Target: large ribosomal subunit protein uL22, from the Bacteroidota/Chlorobiota group.

Target sequence: MQARAVRRHIRSSPLKMRRVINLVRDRSVPEAVAILDYMPQKVTGVVEKTIRSAVYNLMDQHDERFDEGALKLKEIRADEGPTFQRHQARARGRAAPIRKRTTHLKVVVAVEEEAPEEAAA

Starting nanobody, numbered sequentially along its chain: QVQLQESGGGLVQAGGSLRLSCATSTHSVLIYGMAWFRQAPGKEREFVAVLIWKDGSTDYANSVKNRFTISRDNAKNTVYLQMNSLKPEDTAVYYCAALYPPSDYRDPENYRNWGQGTQVTVSS

The two are predicted to dock like this:
């Protein structure tokens, strides 16, 4: 039982996003949310909200109840999105391009099941 | 999903008061807020009140504003709905529900974790 949430065009670099998601990559979902709640950064707020959306999608797509302590981050990754270019005047009188990187964040949550019983198996 | 259990419902005369409780089976950091909804026979579930965990903010349906108060205890495992000045039109099954995403809390379609409900009956 799993679900995903994707958030595109986040105004933060993939490098900055990866530093945050690496702190929670090997944690359960409740642990990840608790860690992110302690970090008052814009990027951590976006990650936390995306995780919560994946949990809601799991609940929306499945009628079966689950133990929240059994929720795992099956996948959390930051992919490079489009880079936007802005120009900002500099002290030397000539505008220079400023690159604004973006990130696509993908989160997959799953209920950890060690040996699900399947009729075909 | 934590289990939600409402209690405190019953029969009360118009003008009376009741306090509903919604106990969660355990603490959950995944819950963004808790809400109360109600459903009268033959009607759709309607929003009553919400409490948002992060900032403690509350909101109420216009029909209950200034009569109902949502709160939680310091242990954070129980949410209350204090219902004062009850009217016969408040008669319904009252449900608590847990909101996981930061979304439109007035829409019952944004909830997937509901309690079993508790009956409130207000006699005239």
């Amino acid at each position: 039982m799993q679900a995903r949430a994707v958030r595109r065009h986040i105004r933060s670099s993939p490098l900055k996003m990866r530093r945050v998601i690496n702190l929670v990559r090997d944690r359960s979902v409740p642990e990840a949310v608790a860690i992110l709640d302690y970090m008052p950064q814009k990027v951590t707020g976006v990650v936390e909200k995306t995780i919560r959306s994946a949990v809601y999608n799991l609940m929306d797509q499945h009628d079966e109840r689950f133990d929240e302590g059994a929720l795992k981050l099956k996948e959390i990754r930051a992919d490079e999105g489009p880079t936007f270019q802005r120009h900002q005047a500099r002290a030397r009188g000539r505008a220079a391009p400023i690159r604004k990187r973006t990130t696509h964040l993908k989160v997959v949550v799953a209920v950890e099941e060690e040996a699900p019983e399947e009729a075909a198996a | 999903q934590v289990q939600l259990q409402e209690s405190g419902g019953g029969l009360v005369q118009a003008g009376g008061s009741l306090r509903l409780s919604c106990a969660t089976s355990t603490h959950s950091v995944l819950i963004y807020g808790m809400a109360w909804f109600r459903q009268a026979p033959g009607k759709e579930r309607e929003f009553v009140a919400v409490l948002i965990w992060k900032d403690g903010s509350t909101d109420y349906a216009n029909s209950v504003k200034n009569r109902f108060t949502i709160s939680r205890d310091n242990a954070k495992n129980t949410v209350y709905l204090q219902m004062n000045s009850l009217k016969p039109e408040d008669t319904a099954v009252y449900y608590c529900a847990a909101l996981y995403p930061p979304s439109d809390y007035r829409d019952p379609e944004n909830y997937r974790n509901w309690g079993q409900g508790t009956q409130v009956t207000v006699s005239s």

All structures and effects on binding here are computed by a structure prediction model, not measured.

Trial 1. What happens when the binder takes Y100->K and P101->S in CDR3?

Prediction: The modelled interaction gets much weaker. Binder Y100 rests against target M59 and hydrogen-bonds to target E68, while binder P101 lies against target Y56. With both rings replaced by polar side chains, the model cannot place the binder reliably. Lost packing is a plausible cause, though neither mutation is tested alone.

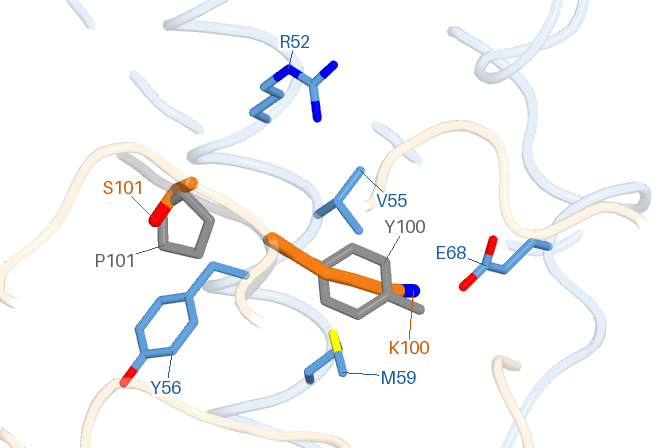
Y100->K and P101->S laid onto the earlier pose, with old side chains gray, new ones orange, and target residues, including Y56, M59 and E68, blue. Each close-up shows one of several predicted models, with close polar atoms joined by dashes; the discussion ignores those that don't recur across predictions.

Trial 2. How does the binder respond to L30->V and I31->V in CDR1?

Prediction: It is far less likely to bind, by the model. Binder L30 nestles against target V29, V33 and E68, and its backbone hydrogen-bonds to target R52, which binder I31 only grazes. The variant has no dependable pose. Each valine is one carbon smaller but still hydrophobic, so reach or shape may matter here.

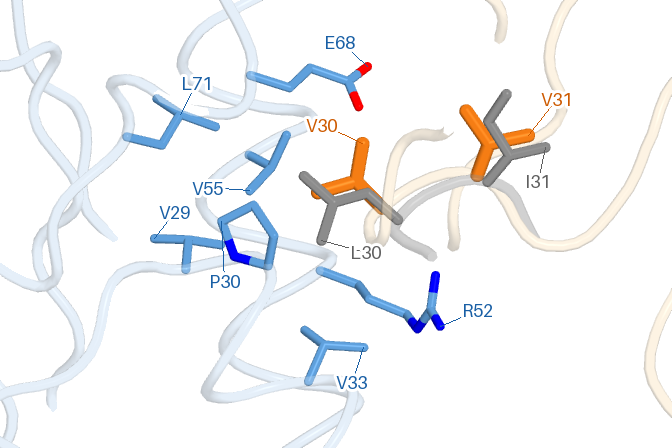
L30->V and I31->V laid onto the earlier pose, near target V29, V33, R52 and E68.

Trial 3. What do L30->M in CDR1 and N113->Q in CDR3 do?

Prediction: They greatly weaken the modelled interaction, and the binder's placement becomes uncertain. Binder N113 only brushes target M59 and R65, whereas L30 sits firmly on the target's valines. Flexible methionine may fit that patch less well than branched leucine, but a cost from glutamine cannot be excluded.

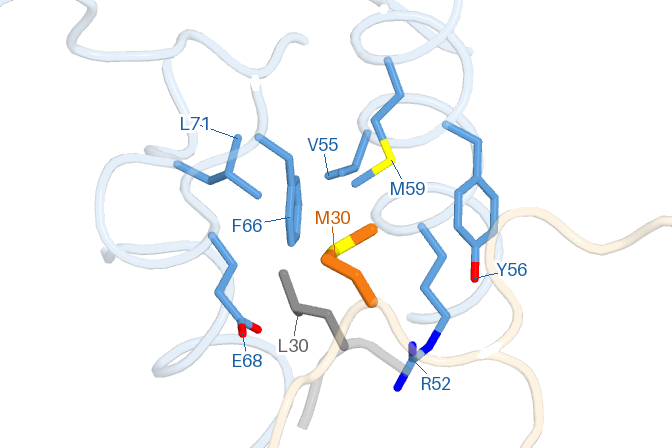
L30->M, shown with target residues including R52, Y56, M59 and E68.

Trial 4. What is the effect of R112->I in CDR3?

Prediction: The modelled interaction gets weaker. Binder R112 lies along target M59 and D60, forming a salt bridge with the latter. Isoleucine instead touches target R65, with the binder in a different pose. Its short side chain, branched next to the backbone, may fit the original site poorly.

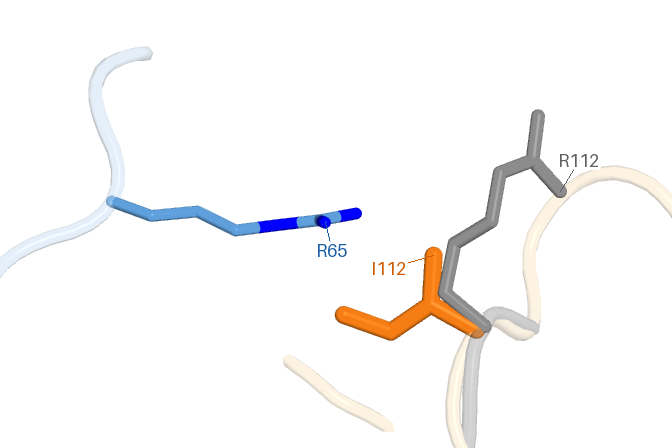
R112->I beside target R65, with the old binder laid onto the new pose.

Trial 5. What follows from S28->N in CDR1 with R112->L in CDR3?

Prediction: Binding becomes much less likely, by the model, and the starting design remains the running best. The mutations remove the serine that hydrogen-bonds to target E68 and the arginine that pairs with target D60. No reliable pose emerges, and this trial alone cannot apportion the loss.

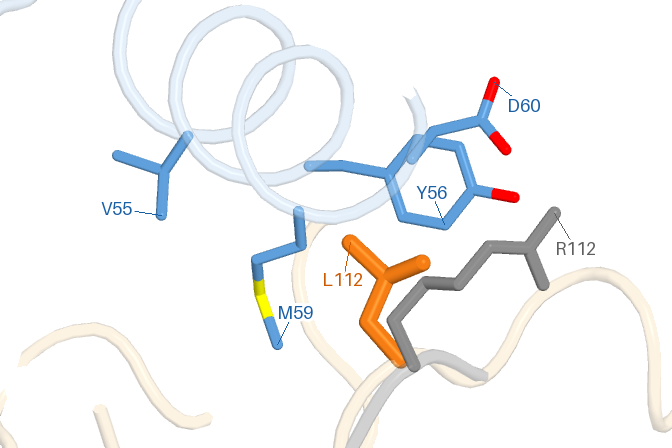
R112->L laid onto the earlier pose, near target V55, Y56, M59 and D60.

Trial 6. How does V29->P in the binder's CDR1 fare?

Prediction: The modelled interaction gets stronger, making this the running best. Like the valine, proline touches target P30 and keeps a backbone hydrogen bond to target R52. Elsewhere, binder E109 loses its backbone hydrogen bond to target Y56. The contacts do not explain the gain, though proline may stiffen the loop in a useful shape.

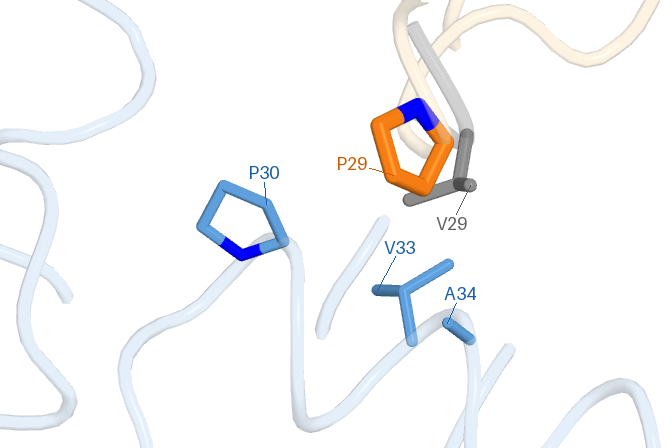
Binder V29->P beside target P30, V33 and A34.

Trial 7. What happens with Y32->W in CDR1 and R112->L in CDR3?

Prediction: The design is more likely to bind, by the model, and both mutations join P29 in the running best. Binder Y32 has no consistent target contact, but the larger tryptophan lies against target R52, a pairing that suits arginine's flat, charged end. Leucine retains the packing on target Y56, M59 and D60 while giving up the hydrogen bond to Y56 and the salt bridge to D60. Binder V2 also loses its backbone hydrogen bond to target R65. The salt bridge thus appears dispensable here, although neither mutation can take sole credit.

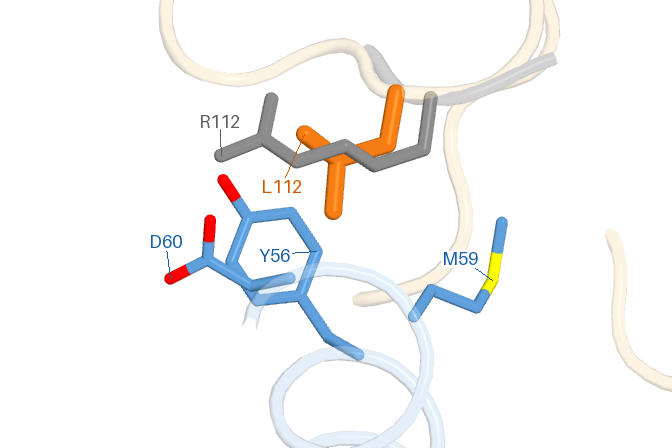
R112->L with target Y56, M59 and D60.

Trial 8. What comes of P29->Y in CDR1 and L112->N in CDR3?

Prediction: The modelled interaction weakens sharply, leaving no trustworthy pose. A bulky tyrosine replaces the proline on target P30, and polar asparagine replaces the leucine on target Y56, M59 and D60. A looser loop, poorer hydrophobic packing or both could be responsible.

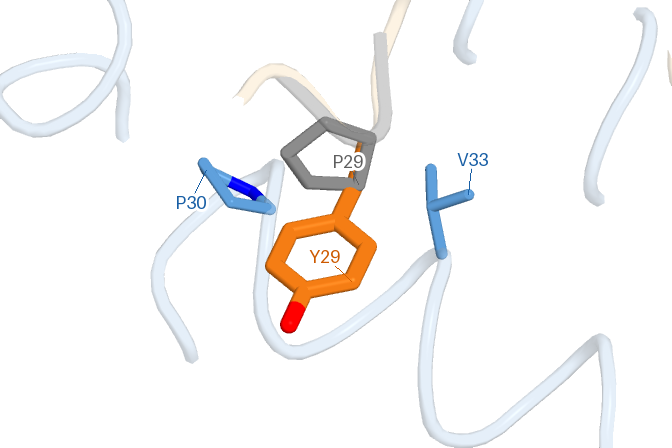
P29->Y with target P30 and V33.

Trial 9. How do D55->G in CDR2 and P101->Y in CDR3 affect the design?

Prediction: The modelled interaction gets much stronger, and both are carried into the running best. Where proline touches only target Y56, tyrosine spreads across K49, R52, S53 and Y56 on a target helix. New hydrogen bonds link the binder's Y100 backbone to target R52, its V2 backbone to target R65, and its Q1 to the backbone of target F66, while Q1 loses a backbone bond to target E68. Binder position 55 makes no lasting contact either way, so the ring's broad coverage is the likelier explanation, though it is not isolated.

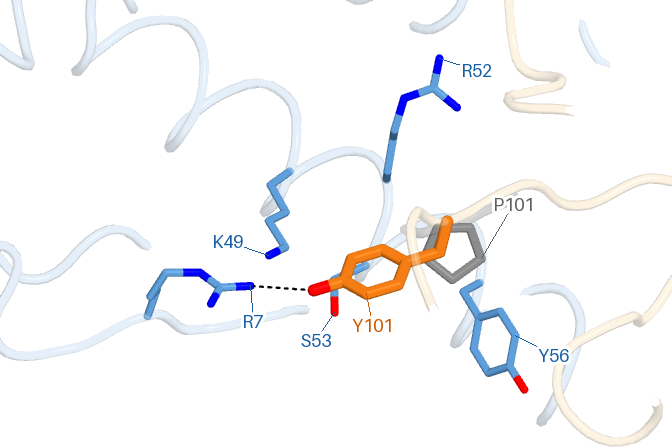
P101->Y with target R7, K49, R52, S53 and Y56.

Trial 10. What does E109->L in CDR3 do?

Prediction: The modelled interaction is essentially unchanged, so the running best keeps E109. Either residue hydrogen-bonds to target Y56 through its backbone, which probably explains why the side chain matters little.

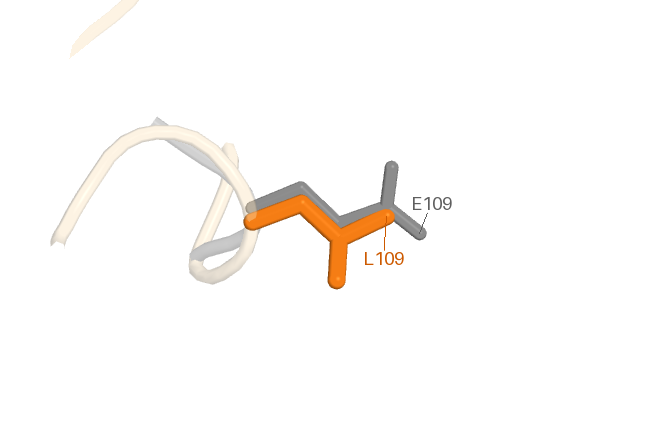
E109->L, with no target residue close enough to draw.

Trial 11. What if E109->L is combined with D107->S, also in CDR3?

Prediction: Binding is about as likely as before, by the model, and neither mutation is kept. Binder position 107 has no regular contact in either form, and the backbone bond from 109 to target Y56 persists. A salt bridge between binder K54 and target D37 disappears, suggesting that it contributes little.

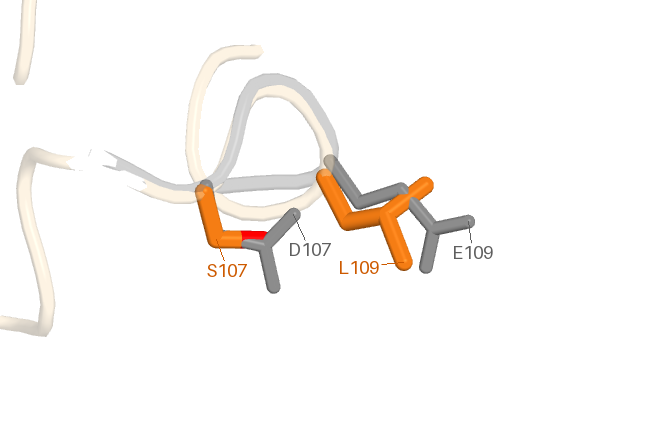
E109->L and D107->S, with no target residue near enough to show.

Trial 12. How does L112->W in CDR3 turn out?

Prediction: The result is a much weaker modelled interaction. Tryptophan touches target Y56, M59 and D60, just as leucine does, while Y56 trades its hydrogen bond with the binder's E109 backbone for one with binder N110. The large ring may crowd this site, but the contacts alone do not account for so large a drop.

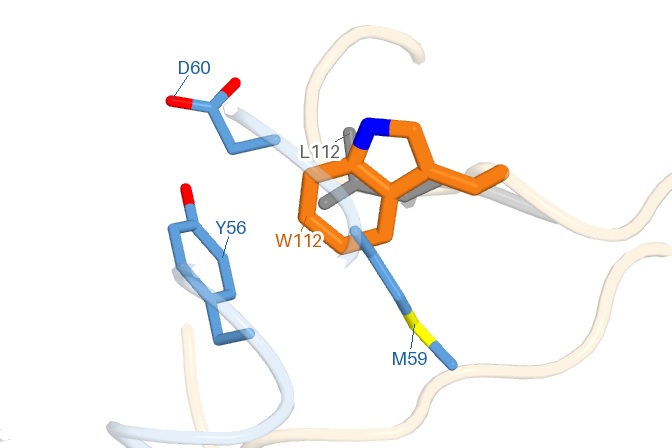
L112->W with target Y56, M59 and D60.

Trial 13. What is the effect of Y100->R and L112->M in CDR3?

Prediction: By the model, binding is far less likely, and no convincing pose is found. Binder Y100 both presses on target M59 and E68 and hydrogen-bonds to E68, while L112 covers target Y56, M59 and D60. Arginine could in principle pair with the glutamate, yet this variant fares badly, like the one carrying lysine. Positive charge seems a poor substitute for the ring, although both trials include a second mutation.

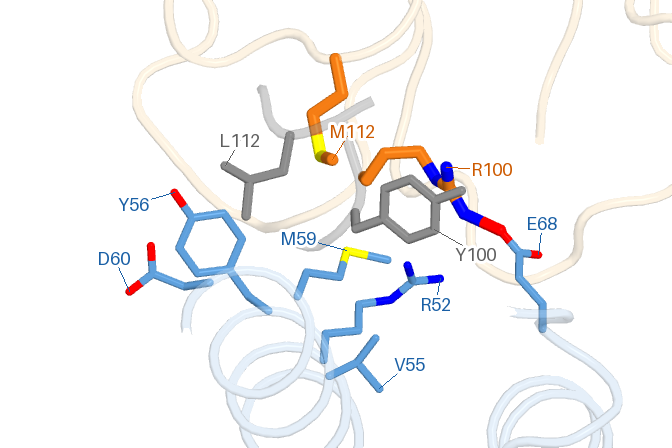
Y100->R and L112->M with target residues including Y56, M59, D60 and E68.

Trial 14. What follows from Y101->S and E109->W in CDR3?

Prediction: The modelled interaction gets far weaker. Serine only skims target R52, S53 and Y56 and misses K49. Binder Y100 loses its backbone hydrogen bond to target R52, while binder Q1 regains one to target E68. Since W109 preserves the backbone bond to target Y56, the missing ring at 101 is the more probable cause.

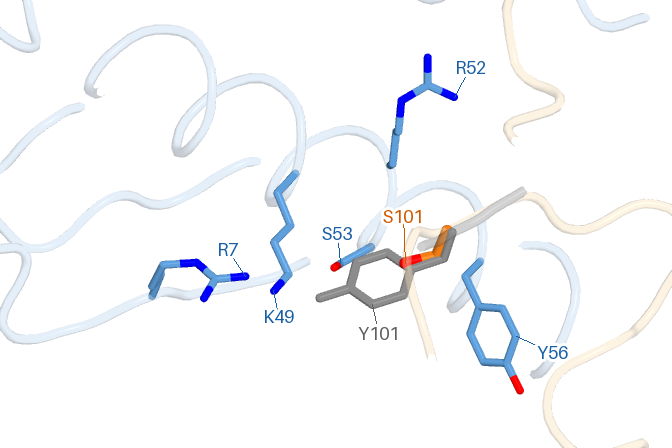
Y101->S with target R7, K49, R52, S53 and Y56.

Trial 15. How does the binder fare with W32->Y in CDR1 and Y101->G in CDR3?

Prediction: It becomes much less likely to bind, by the model. Tyrosine at 32 now maintains the contact with target R52, but glycine has no side chain to cover the target helix from K49 to Y56. This again points to Y101, without ruling out a contribution from W32.

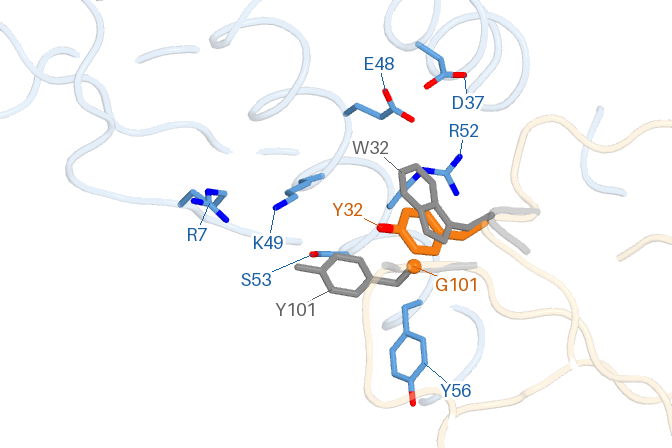
Y101->G and W32->Y with target residues including K49, R52, S53 and Y56.

Trial 16. What happens with L30->K in CDR1?

Prediction: This single mutation greatly weakens the modelled interaction. Binder L30 sits against target V29, P30, V33 and E68, whereas the lysine variant cannot be placed with confidence. The largely nonpolar patch probably disfavors a charge, even with E68 nearby.

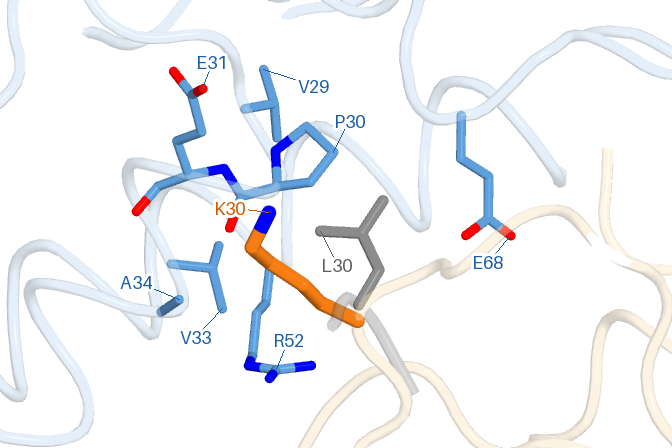
L30->K laid onto the earlier pose, near target V29, P30, V33 and E68.

Trial 17. What does W53->L in CDR2 do?

Prediction: The modelled interaction stays about level, and the running best stands. Neither residue makes sustained contact with the target, so the smaller side chain presumably removes nothing the interface uses.

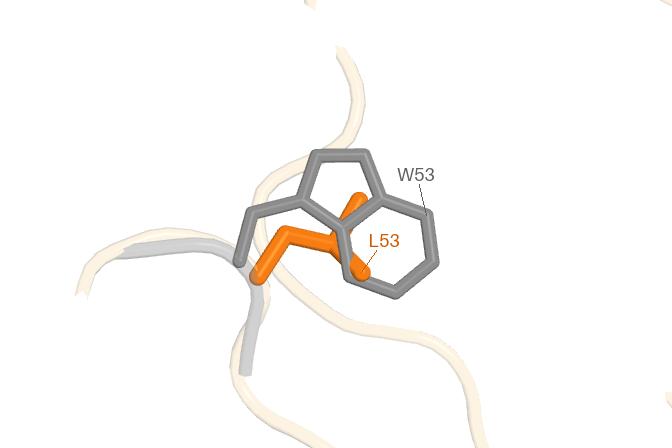
W53->L, with no target residue close enough to draw.

The best design overall comes from trial 9. It carries V29->P, Y32->W, D55->G, P101->Y and R112->L, and its confidently modelled interaction is much stronger than that of the start.

Final sequence: QVQLQESGGGLVQAGGSLRLSCATSTHSPLIWGMAWFRQAPGKEREFVAVLIWKGGSTDYANSVKNRFTISRDNAKNTVYLQMNSLKPEDTAVYYCAALYYPSDYRDPENYLNWGQGTQVTVSS

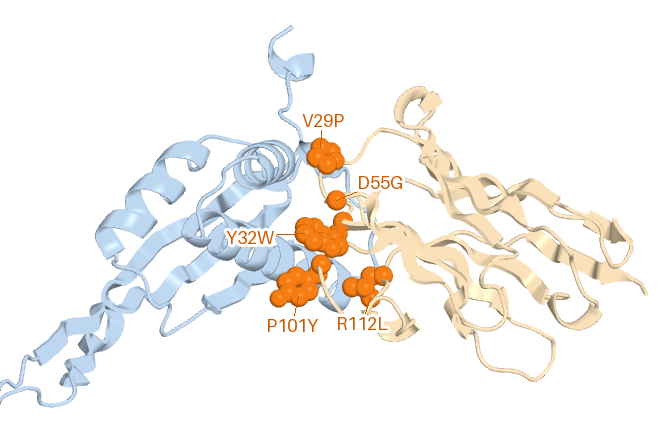
The whole final complex, with the target pale blue, the binder pale orange and side chains that differ from the start as orange spheres.

Against this target, the predictions favor aromatic and hydrophobic side chains fitted to its helices. In the binder's CDR3, that means tyrosine at 101 across target K49, R52, S53 and Y56, tyrosine at 100 against target M59 and E68, and a medium-sized leucine at 112 on target Y56, M59 and D60. In CDR1, they favor proline at 29 and leucine at 30 on the nonpolar patch around target P30. Evidence is thinner for binder W32 on target R52 and binder S28 bonding to target E68. Framework Q1 and V2 also contact the target but are untested.

The predictions argue most directly against lysine at binder position 30 and tryptophan or isoleucine at 112. Paired mutations also caution against valine or methionine at 30, positive charge at 100 and small residues at 101. Binder positions 53, 107 and 109 appear to tolerate change, with little predicted gain.